The target is aminodeoxychorismate lyase from Boletales, possibly a single domain of the protein. The site addressed by the 75-residue helical minibinder brings together strands, helices and several loops, with a mixture of nonpolar and charged side chains.

Target sequence: MSFSLLCTTRFDPFLETFDWNRSPCGRPSPYLLLSHQLDRLVSSARLNQWPASHSLNYARLKDICDKTVHDANGVDGKTPLKIRVLFTPSGDITATATPVEPLQYDPTEPSRFNPEGDPHAQFEPILSIQVDTQPTSGTVSMKTTNRQAYDNARARAAIPPVGTPLAHNIASKCPDDVILFNNSKLITESSICNVAFYRNGNWFTPPLAVGCISGVFRRWLLENGRIREAVENPISLDIIKNDEWVLVFNGVMGCRLGRVRLVQATDVEE

Starting binder sequence: MDDDDEDAEDRELLRRQNRLLQLKATAEFFKRNKEKKGEEFDPEEVFQLVLKEFAANGVELSEEDIELLRKLLFA

The predicted pose of the binder on its target:
């Protein structure tokens, strides 16, 4: 049986101002790392042995994104959008768009932050990121979807479903995201992002073997020396401290800074 | 109404897409380490290294995942 491959990126004209976000021909791009998204789609299609993988190229991907942006915003529209792209075994490509919050700064800059002395005002607001209270299995069967596991972790943290508007400036106790760990107590990712922790002068991210998503922004950060994989010393839940810094990243928002929130035993006795 | 259909498709897509990418990337990591050391690629050795790496990270690969890894390395 066959399925479609997924790519999720951001359209944001602000991205055209950054030297690191260019099309293959070197021109500024309003799409966040679209070349990396293409590479992942093609790699996935080839791994699935789809002959249609040979028909997918940057021009086709950009064309469907451009049409989708035009349909959502009109010719002169500049509204930032999340673009959801599907590529089928037969070689069909489709896309949809939903509005997203505008970028406030270069989405790569949080990866340069040094927790040991840098000011953080430019990266405010700093996210509140809870660590889950139950493991999410690292063993994935063909019968179990990762979506249910992510939704359950969010529900445990009382985080509204993805896409729910959050009231700004309300004294909310709801975290912005939840960090997951597997049955071996190894940190994997968050419900919507890859994660990294600052240790010994570097940002360390879990290796893909823990079961985290192979994120395109994760790849860019690795290629550019902004993060390192924790291959010899996997990141144990046991070394995570309340209120430490965490870097979170995905292909829609880029990088953001957060503070870890641990649920203490006294917090659950009420 | 139509959101339910997209959610189900997304769950299936994430499951299939994520596992194959994880297997490929892990295999490439070990292949590159061997290339850095000037060693020849040995599919059986890399296969065992990948299994060990997933187990060390708390992930037991299914029979289907193991079959996919074999196709990747022994094609």
């Amino acid at each position: 049986m066959s399925f479609s491959l997924l790519c999720t990126t951001r359209f944001d004209p602000f991205l055209e101002t950054f030297d690191w976000n260019r099309s293959p021909c070197g021109r500024p791009s309003p799409y966040l790392l679209l070349s990396h998204q293409l590479d992942r789609l093609v790699s996935s299609a080839r791994l699935n042995q789809w002959p249609a993988s040979h028909s997918l190229n940057y021009a086709r991907l950009k064309d469907i994104c451009d049409k989708t942006v035009h349909d959502a915003n009109g010719v002169d529209g500049k509204t930032p959008l999340k673009i959801r792209v599907l590529f089928t075994p037969s070689g069909d490509i489709t896309a949809t768009a939903t509005p997203v919050e505008p970028l406030q700064y270069d989405p790569t800059e949080p990866s340069r932050f040094n927790p040991e002395g840098d000011p953080h005002a430019q990266f405010e607001p700093i996210l509140s990121i809870q660590v889950d209270t139950q493991p999410t299995s690292g063993t994935v069967s063909m019968k179990t979807t990762n979506r249910q596991a992510y939704d359950n972790a969010r529900a445990r943290a009382a985080i509204p479903p993805v896409g729910t508007p959050l009231a700004h400036n309300i004294a909310s106790k709801c975290p912005d995201d939840v960090i997951l760990f597997n049955n071996s107590k190894l940190i994997t990712e968050s419900s919507i992002c890859n994660v990294a922790f600052y240790r010994n002068g570097n940002w360390f991210t879990p290796p893909l073997a823990v079961g985290c998503i192979s994120g395109v922004f994760r790849r860019w950060l690795l290629e550019n020396g902004r993060i390192r994989e924790a291959v010899e010393n996997p990141i144990s839940l046991d070394i995570i401290k309340n209120d430490e810094w965490v870097l979170v990243f995905n292909g829609v928002m880029g990088c953001r800074l957060g503070r870890v929130r641990l649920v203490q035993a006294t917090d659950v006795e009420e | 109404m139509d959101d339910d259909d997209e959610d189900a498709e997304d769950r299936e897509l994430l499951r299939r897409q994520n596992r194959l990418l994880q297997l490929k990337a892990t295999a490439e990591f070990f292949k590159r380490n061997k290339e850095k050391k000037g060693e020849e690629f040995d599919p059986e050795e890399v296969f065992q290294l990948v299994l060990k790496e997933f187990a060390a990270n708390g992930v037991e690969l299914s029979e289907e995942d193991i079959e996919l890894l074999r196709k990747l390395l022994f094609a």

All structures and effects described here are computational predictions, with no experimental measurement behind them. Replacements are always in the binder, and target residues are identified as such. Each variant is compared with the baseline, the best design up to that point, which is initially the starting sequence.

With E53A/E64M, predicted binding is essentially unchanged. E53, in helix 2, only grazes target P207 and A209, so alanine has little to give up. In helix 3, E64 rests against target M142, whereas methionine finds no stable partner. Neither original contact appears essential, and the baseline is kept.

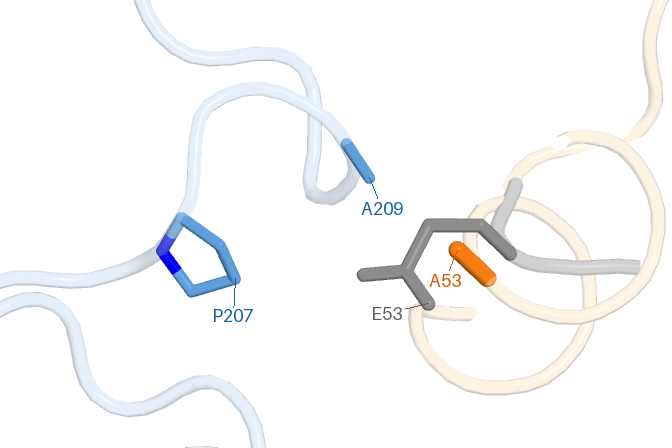
Binder replacement E53A beside target P207 and A209, with the old side chain in gray, the new one in orange and target residues in blue. The close-ups each come from a single predicted structure, whose polar contacts are dashed; only those that persist from model to model count as bonds in the text.

L21K/F29H ranks far worse. In helix 1, L21 packs against target R40 and S214. Lysine keeps the S214 contact and hydrogen-bonds to target S43, but it leaves R40, plausibly because their like charges repel. H29 loses a marginal contact with target V231, and binder F54 and N57 separate from target A209.

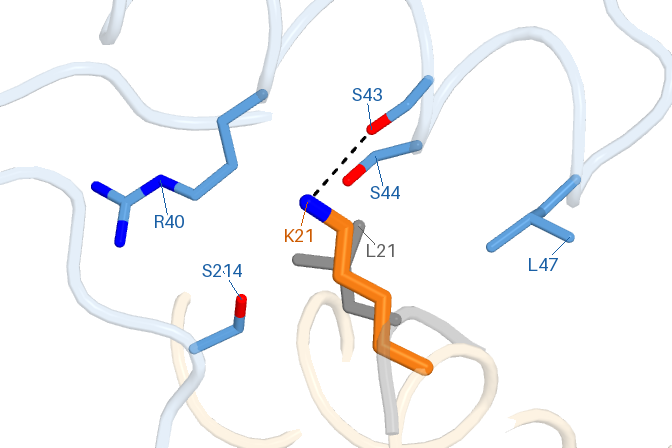
L21K with target R40, S43, S44, L47 and S214.

K24A/N57D is predicted to be deleterious. Alanine drops the packing of K24 against target L47. N57, in helix 2, lies against target A209 and V210 and makes a backbone hydrogen bond to target N182; in a shifted pose, aspartate retains only a backbone bond, now to target N183. A charge may suit this nonpolar patch poorly, although the replacements are not separated.

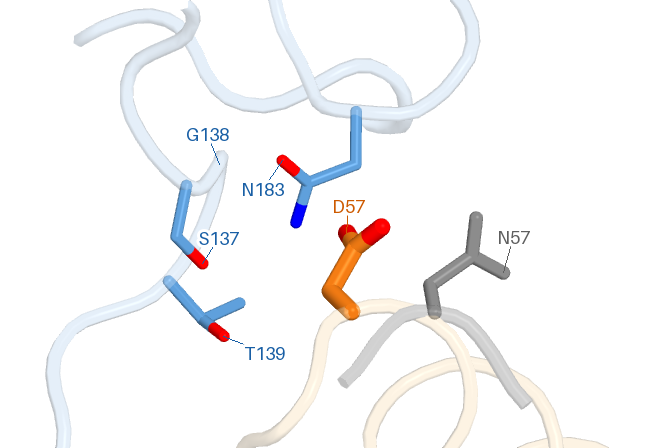
N57D near target S137, G138, T139 and N183, with the old binder superposed on the new pose.

The R15Y/L72K variant is predicted to bind more weakly. R15, in helix 1, lies along target M142 and K143, while tyrosine contacts target N146 instead. K72 packs against target L47 and hydrogen-bonds to its backbone, where leucine was barely in contact. This apparent gain may be outweighed by the loss of the long, cationic arginine.

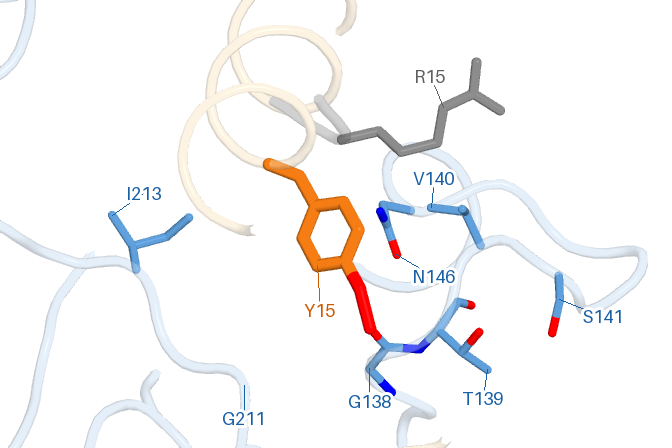
R15Y with target G138 to S141, N146, G211 and I213.

D10W/L13Y greatly reduces predicted binding. In helix 1, D10 forms a salt bridge with target R84, and L13 packs on target F3, S4 and L6. Tryptophan trades the bridge for packing on target L6, R84 and L86, while tyrosine holds no lasting contact. The pose moves, suggesting that this strand surface does not readily accommodate both large rings.

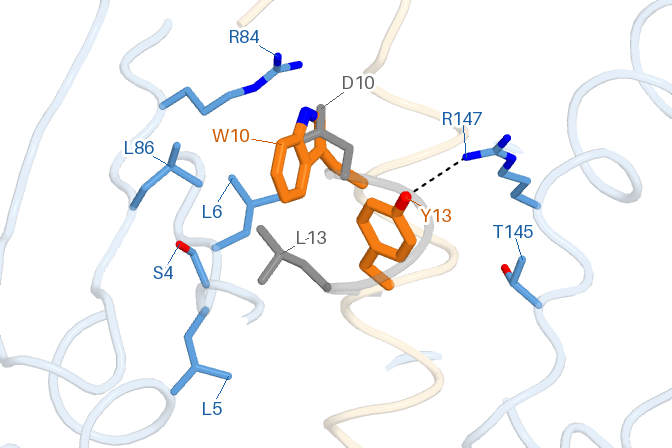
D10W and L13Y facing target S4, L5, L6, R84, L86, T145 and R147.

F54W/E64Y ranks below the baseline. F54, in helix 2, packs on target A209, but the larger tryptophan meets target T139. Y64 leaves target M142 for target Q49 and the backbone of L47. New salt bridges form in the rearranged complex, yet binder L21 and Q22 lose contacts with target S214 and G211, respectively, which may offset them.

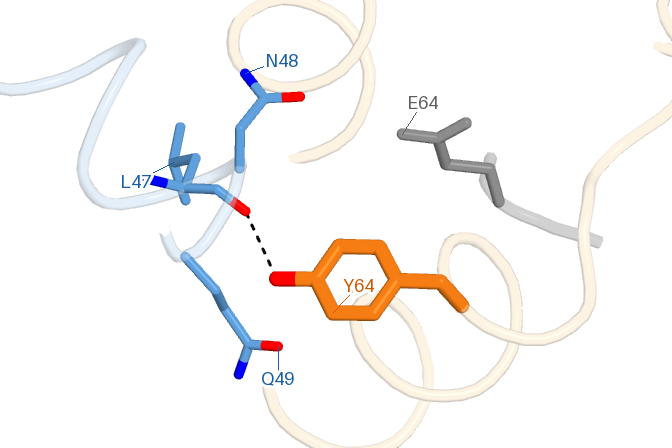
E64Y beside target L47, N48 and Q49, with the old binder superposed on the new pose.

For Q17M/G58T, predicted binding is reduced. Q17, in helix 1, packs on target L5 and L6 and hydrogen-bonds to the L6 backbone. Methionine extends the packing to target R40 and S44, but its side chain cannot supply that bond, and loop residue T58 only brushes target N182 to S184. As the pose shifts, binder Q22 also loses its bonds to the backbone of target G211 and C212. Added packing seems a poor exchange for these polar anchors.

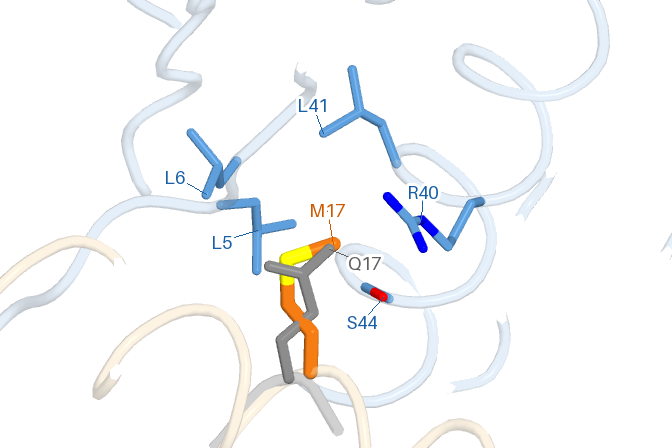
Q17M with target L5, L6, R40, L41 and S44.

D10E/I66K is predicted to be neutral. The longer glutamate forms a salt bridge with target K82 in place of R84 and packs on target L6, so either acid can apparently find a basic partner. Position 66, in helix 3, has no persistent target contact before or after. The baseline stands.

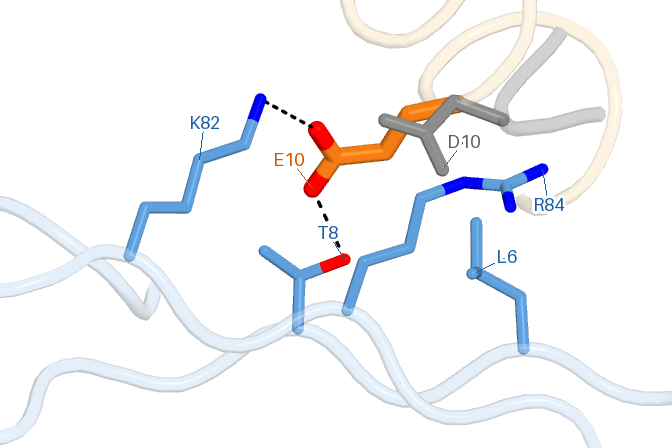
D10E near target L6, T8, K82 and R84, with the old binder superposed on the new pose.

L13P/R19P ranks much worse, and the complex can no longer be modelled with confidence. In the baseline, L13 lies on target F3, S4 and L6, and R19 on target V140. Proline lacks the backbone NH needed for helical hydrogen bonding, so these replacements probably disrupt helix 1, which carries most of the interface.

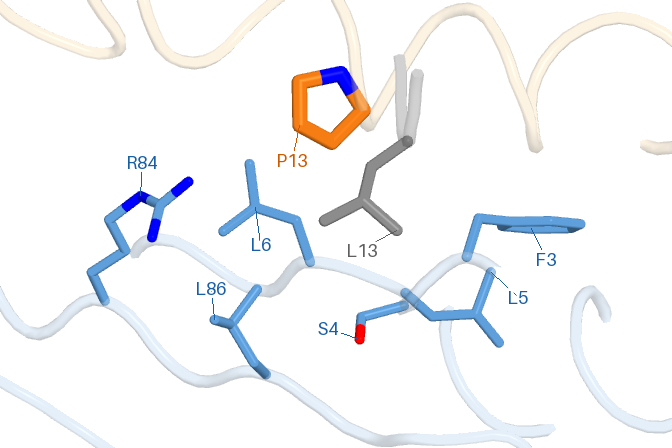
L13P with target F3 to L6, R84 and L86.

D7N/L13I leaves predicted binding about the same and is not retained. Neither residue at loop position 7 engages the target steadily. Isoleucine keeps target L6 and exchanges F3 and S4 for L5. Taken with the tyrosine and proline variants, this suggests that position 13 suits a medium-sized aliphatic side chain compatible with the helix.

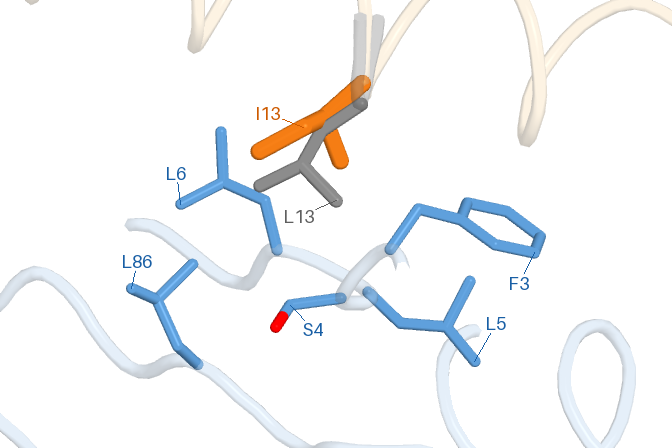
L13I against target F3 to L6 and L86.

E9D/L21I also ranks level with the baseline, which is kept. In helix 1, D9 gains a salt bridge to target R147 where E9 had no regular partner. I21 stays on target R40 but loses S214 as the pose adjusts. Binder Q22 loses its hydrogen bond to target G211 here too, so that bond seems dispensable on its own.

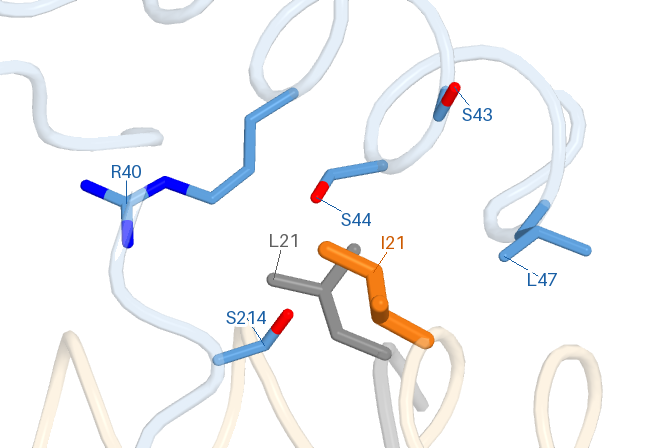
L21I with target R40, S43, S44, L47 and S214.

E6W/E9I is predicted to weaken binding. In the N-terminal loop, tryptophan packs on target R84 and T96, where E6 made only glancing contact with R84, and I9 scarcely reaches target R147. Binder R11 gains polar contacts in the altered pose, so the contacts do not readily explain the decline. Removing acids near target arginines may contribute.

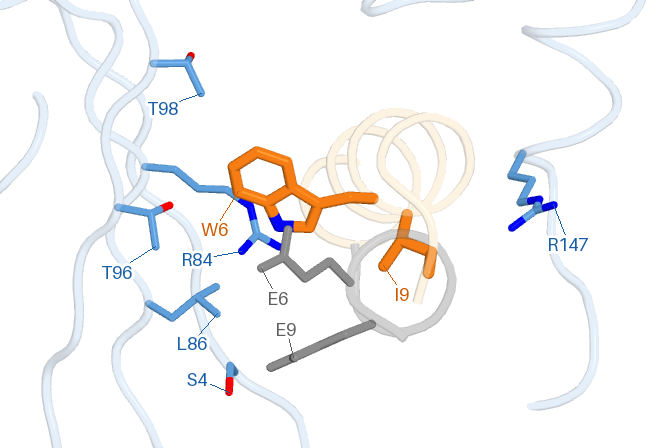
E6W and E9I with target S4, R84, L86, T96, T98 and R147.

The E12T/L21N variant ranks worse. Unlike E12, threonine engages the target, packing on N146 and hydrogen-bonding to the R147 backbone. N21 gives up the leucine's packing on target R40 and S214 for hydrogen bonds to target S43 and S44, and the pose changes. The lysine, isoleucine and asparagine variants together suggest a nonpolar preference at position 21, although each carries a second replacement.

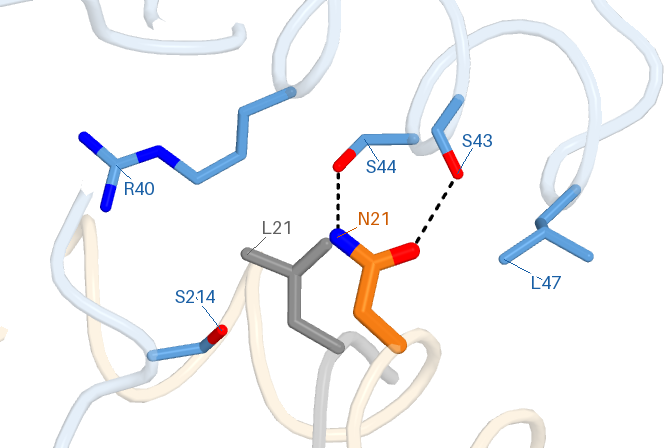
L21N with target R40, S43, S44, L47 and S214.

With L14F/N18D, predicted binding is improved, and this variant becomes the baseline. Both positions are in helix 1. L14 only skims target L6 and I213, whereas phenylalanine packs against target L6, C7, T8, R40 and I213, apparently filling unused space. D18 keeps the asparagine's packing on target I213, adds a salt bridge to target R40, and both packs on target S214 and hydrogen-bonds to its backbone. The pose shifts, moving binder L21 from target R40 to S43. Shape and charge complementarity may both help, but their contributions are not isolated.

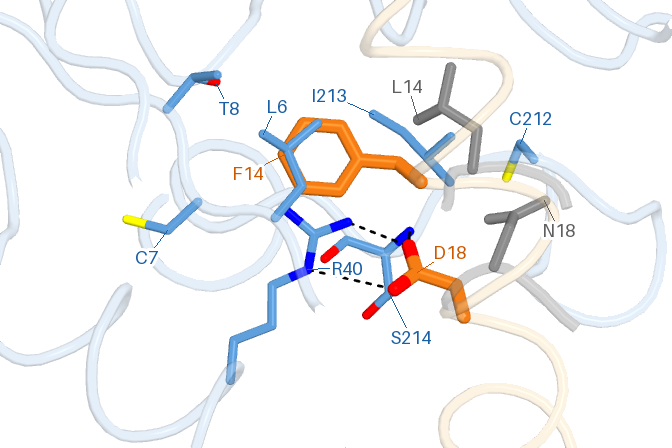
L14F and N18D with target L6, C7, T8, R40, C212, I213 and S214.

D2H/K24A is predicted to be beneficial and is carried forward. Near the N terminus, histidine packs on target L166, whereas D2 had no consistent contact. A24 still touches target L47, so the long lysine seems unnecessary in this pose. K24A also appeared in a lower-ranking variant, with N57D on the earlier baseline, so its effect may depend on its partner or the pose.

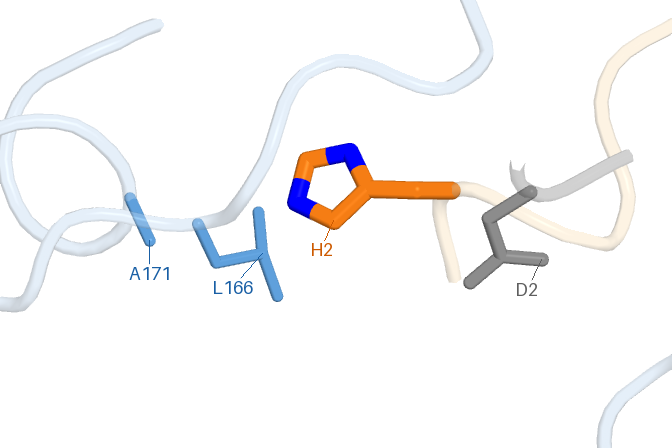
D2H near target L166 and A171, with the old binder superposed on the new pose.

D10E/R15L is predicted to bind far more weakly. E10 loses the salt bridge to target R84 and barely reaches target L6. R15, which in this baseline packs on target V140 and Y150, gives way to a leucine contacting target N146, Y150 and I213. The pose shifts, and binder F14 and L21 lose target C7 and S43, respectively. The earlier tolerance of D10E and the decline with R15Y/L72K point toward the loss of arginine, though glutamate may also fit this pose less well.

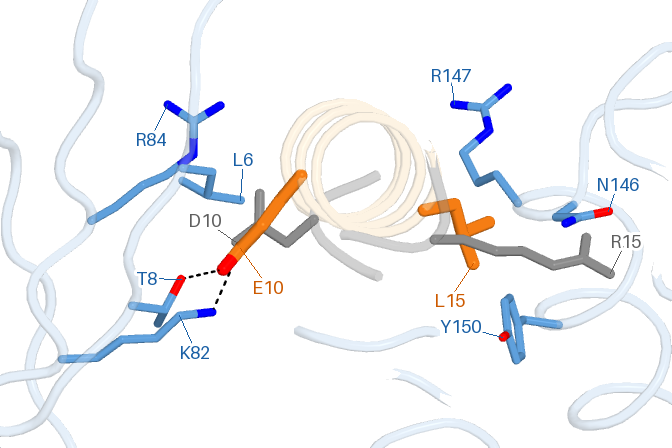
D10E and R15L with target L6, T8, K82, R84, N146, R147 and Y150.

The best design overall carries D2H/L14F/N18D/K24A. It ranks better than the starting binder, and its interface is predicted with confidence.

Final binder sequence: MHDDDEDAEDRELFRRQDRLLQLAATAEFFKRNKEKKGEEFDPEEVFQLVLKEFAANGVELSEEDIELLRKLLFA

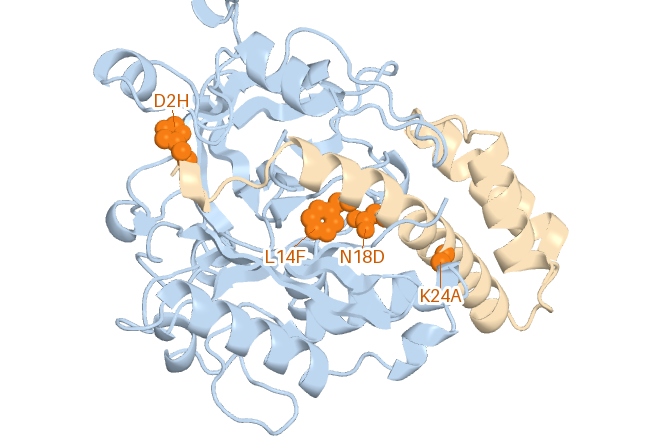
The final complex, with the target in pale blue, the binder in pale orange and side chains that differ from the start as orange spheres.

The predictions favor an intact helix 1 as the core of the interface. On it, they favor an aromatic residue at position 14, between target L6 and I213, together with an acid at 18 facing target R40. Aspartate at 10 pairs with target R84, and medium-sized aliphatic residues suit positions 13 and 21. R15 appears worth keeping, as do Q17 and Q22, which hydrogen-bond to the target backbone. R11, never varied, forms a salt bridge with target E189 and bonds to the backbone of target S190 to C193. At the edges, binder F54, N57 and V59 cover target A209 and V210, and histidine at 2 is favored in combination with alanine at 24.

The predictions disfavor prolines in helix 1, large rings at 10 and 13 together, and polar or cationic residues at 21. Variants that remove R15 or Q17, enlarge F54 or place a charge at 57 also rank worse. Because every variant pairs two replacements, these single-position preferences remain inferences.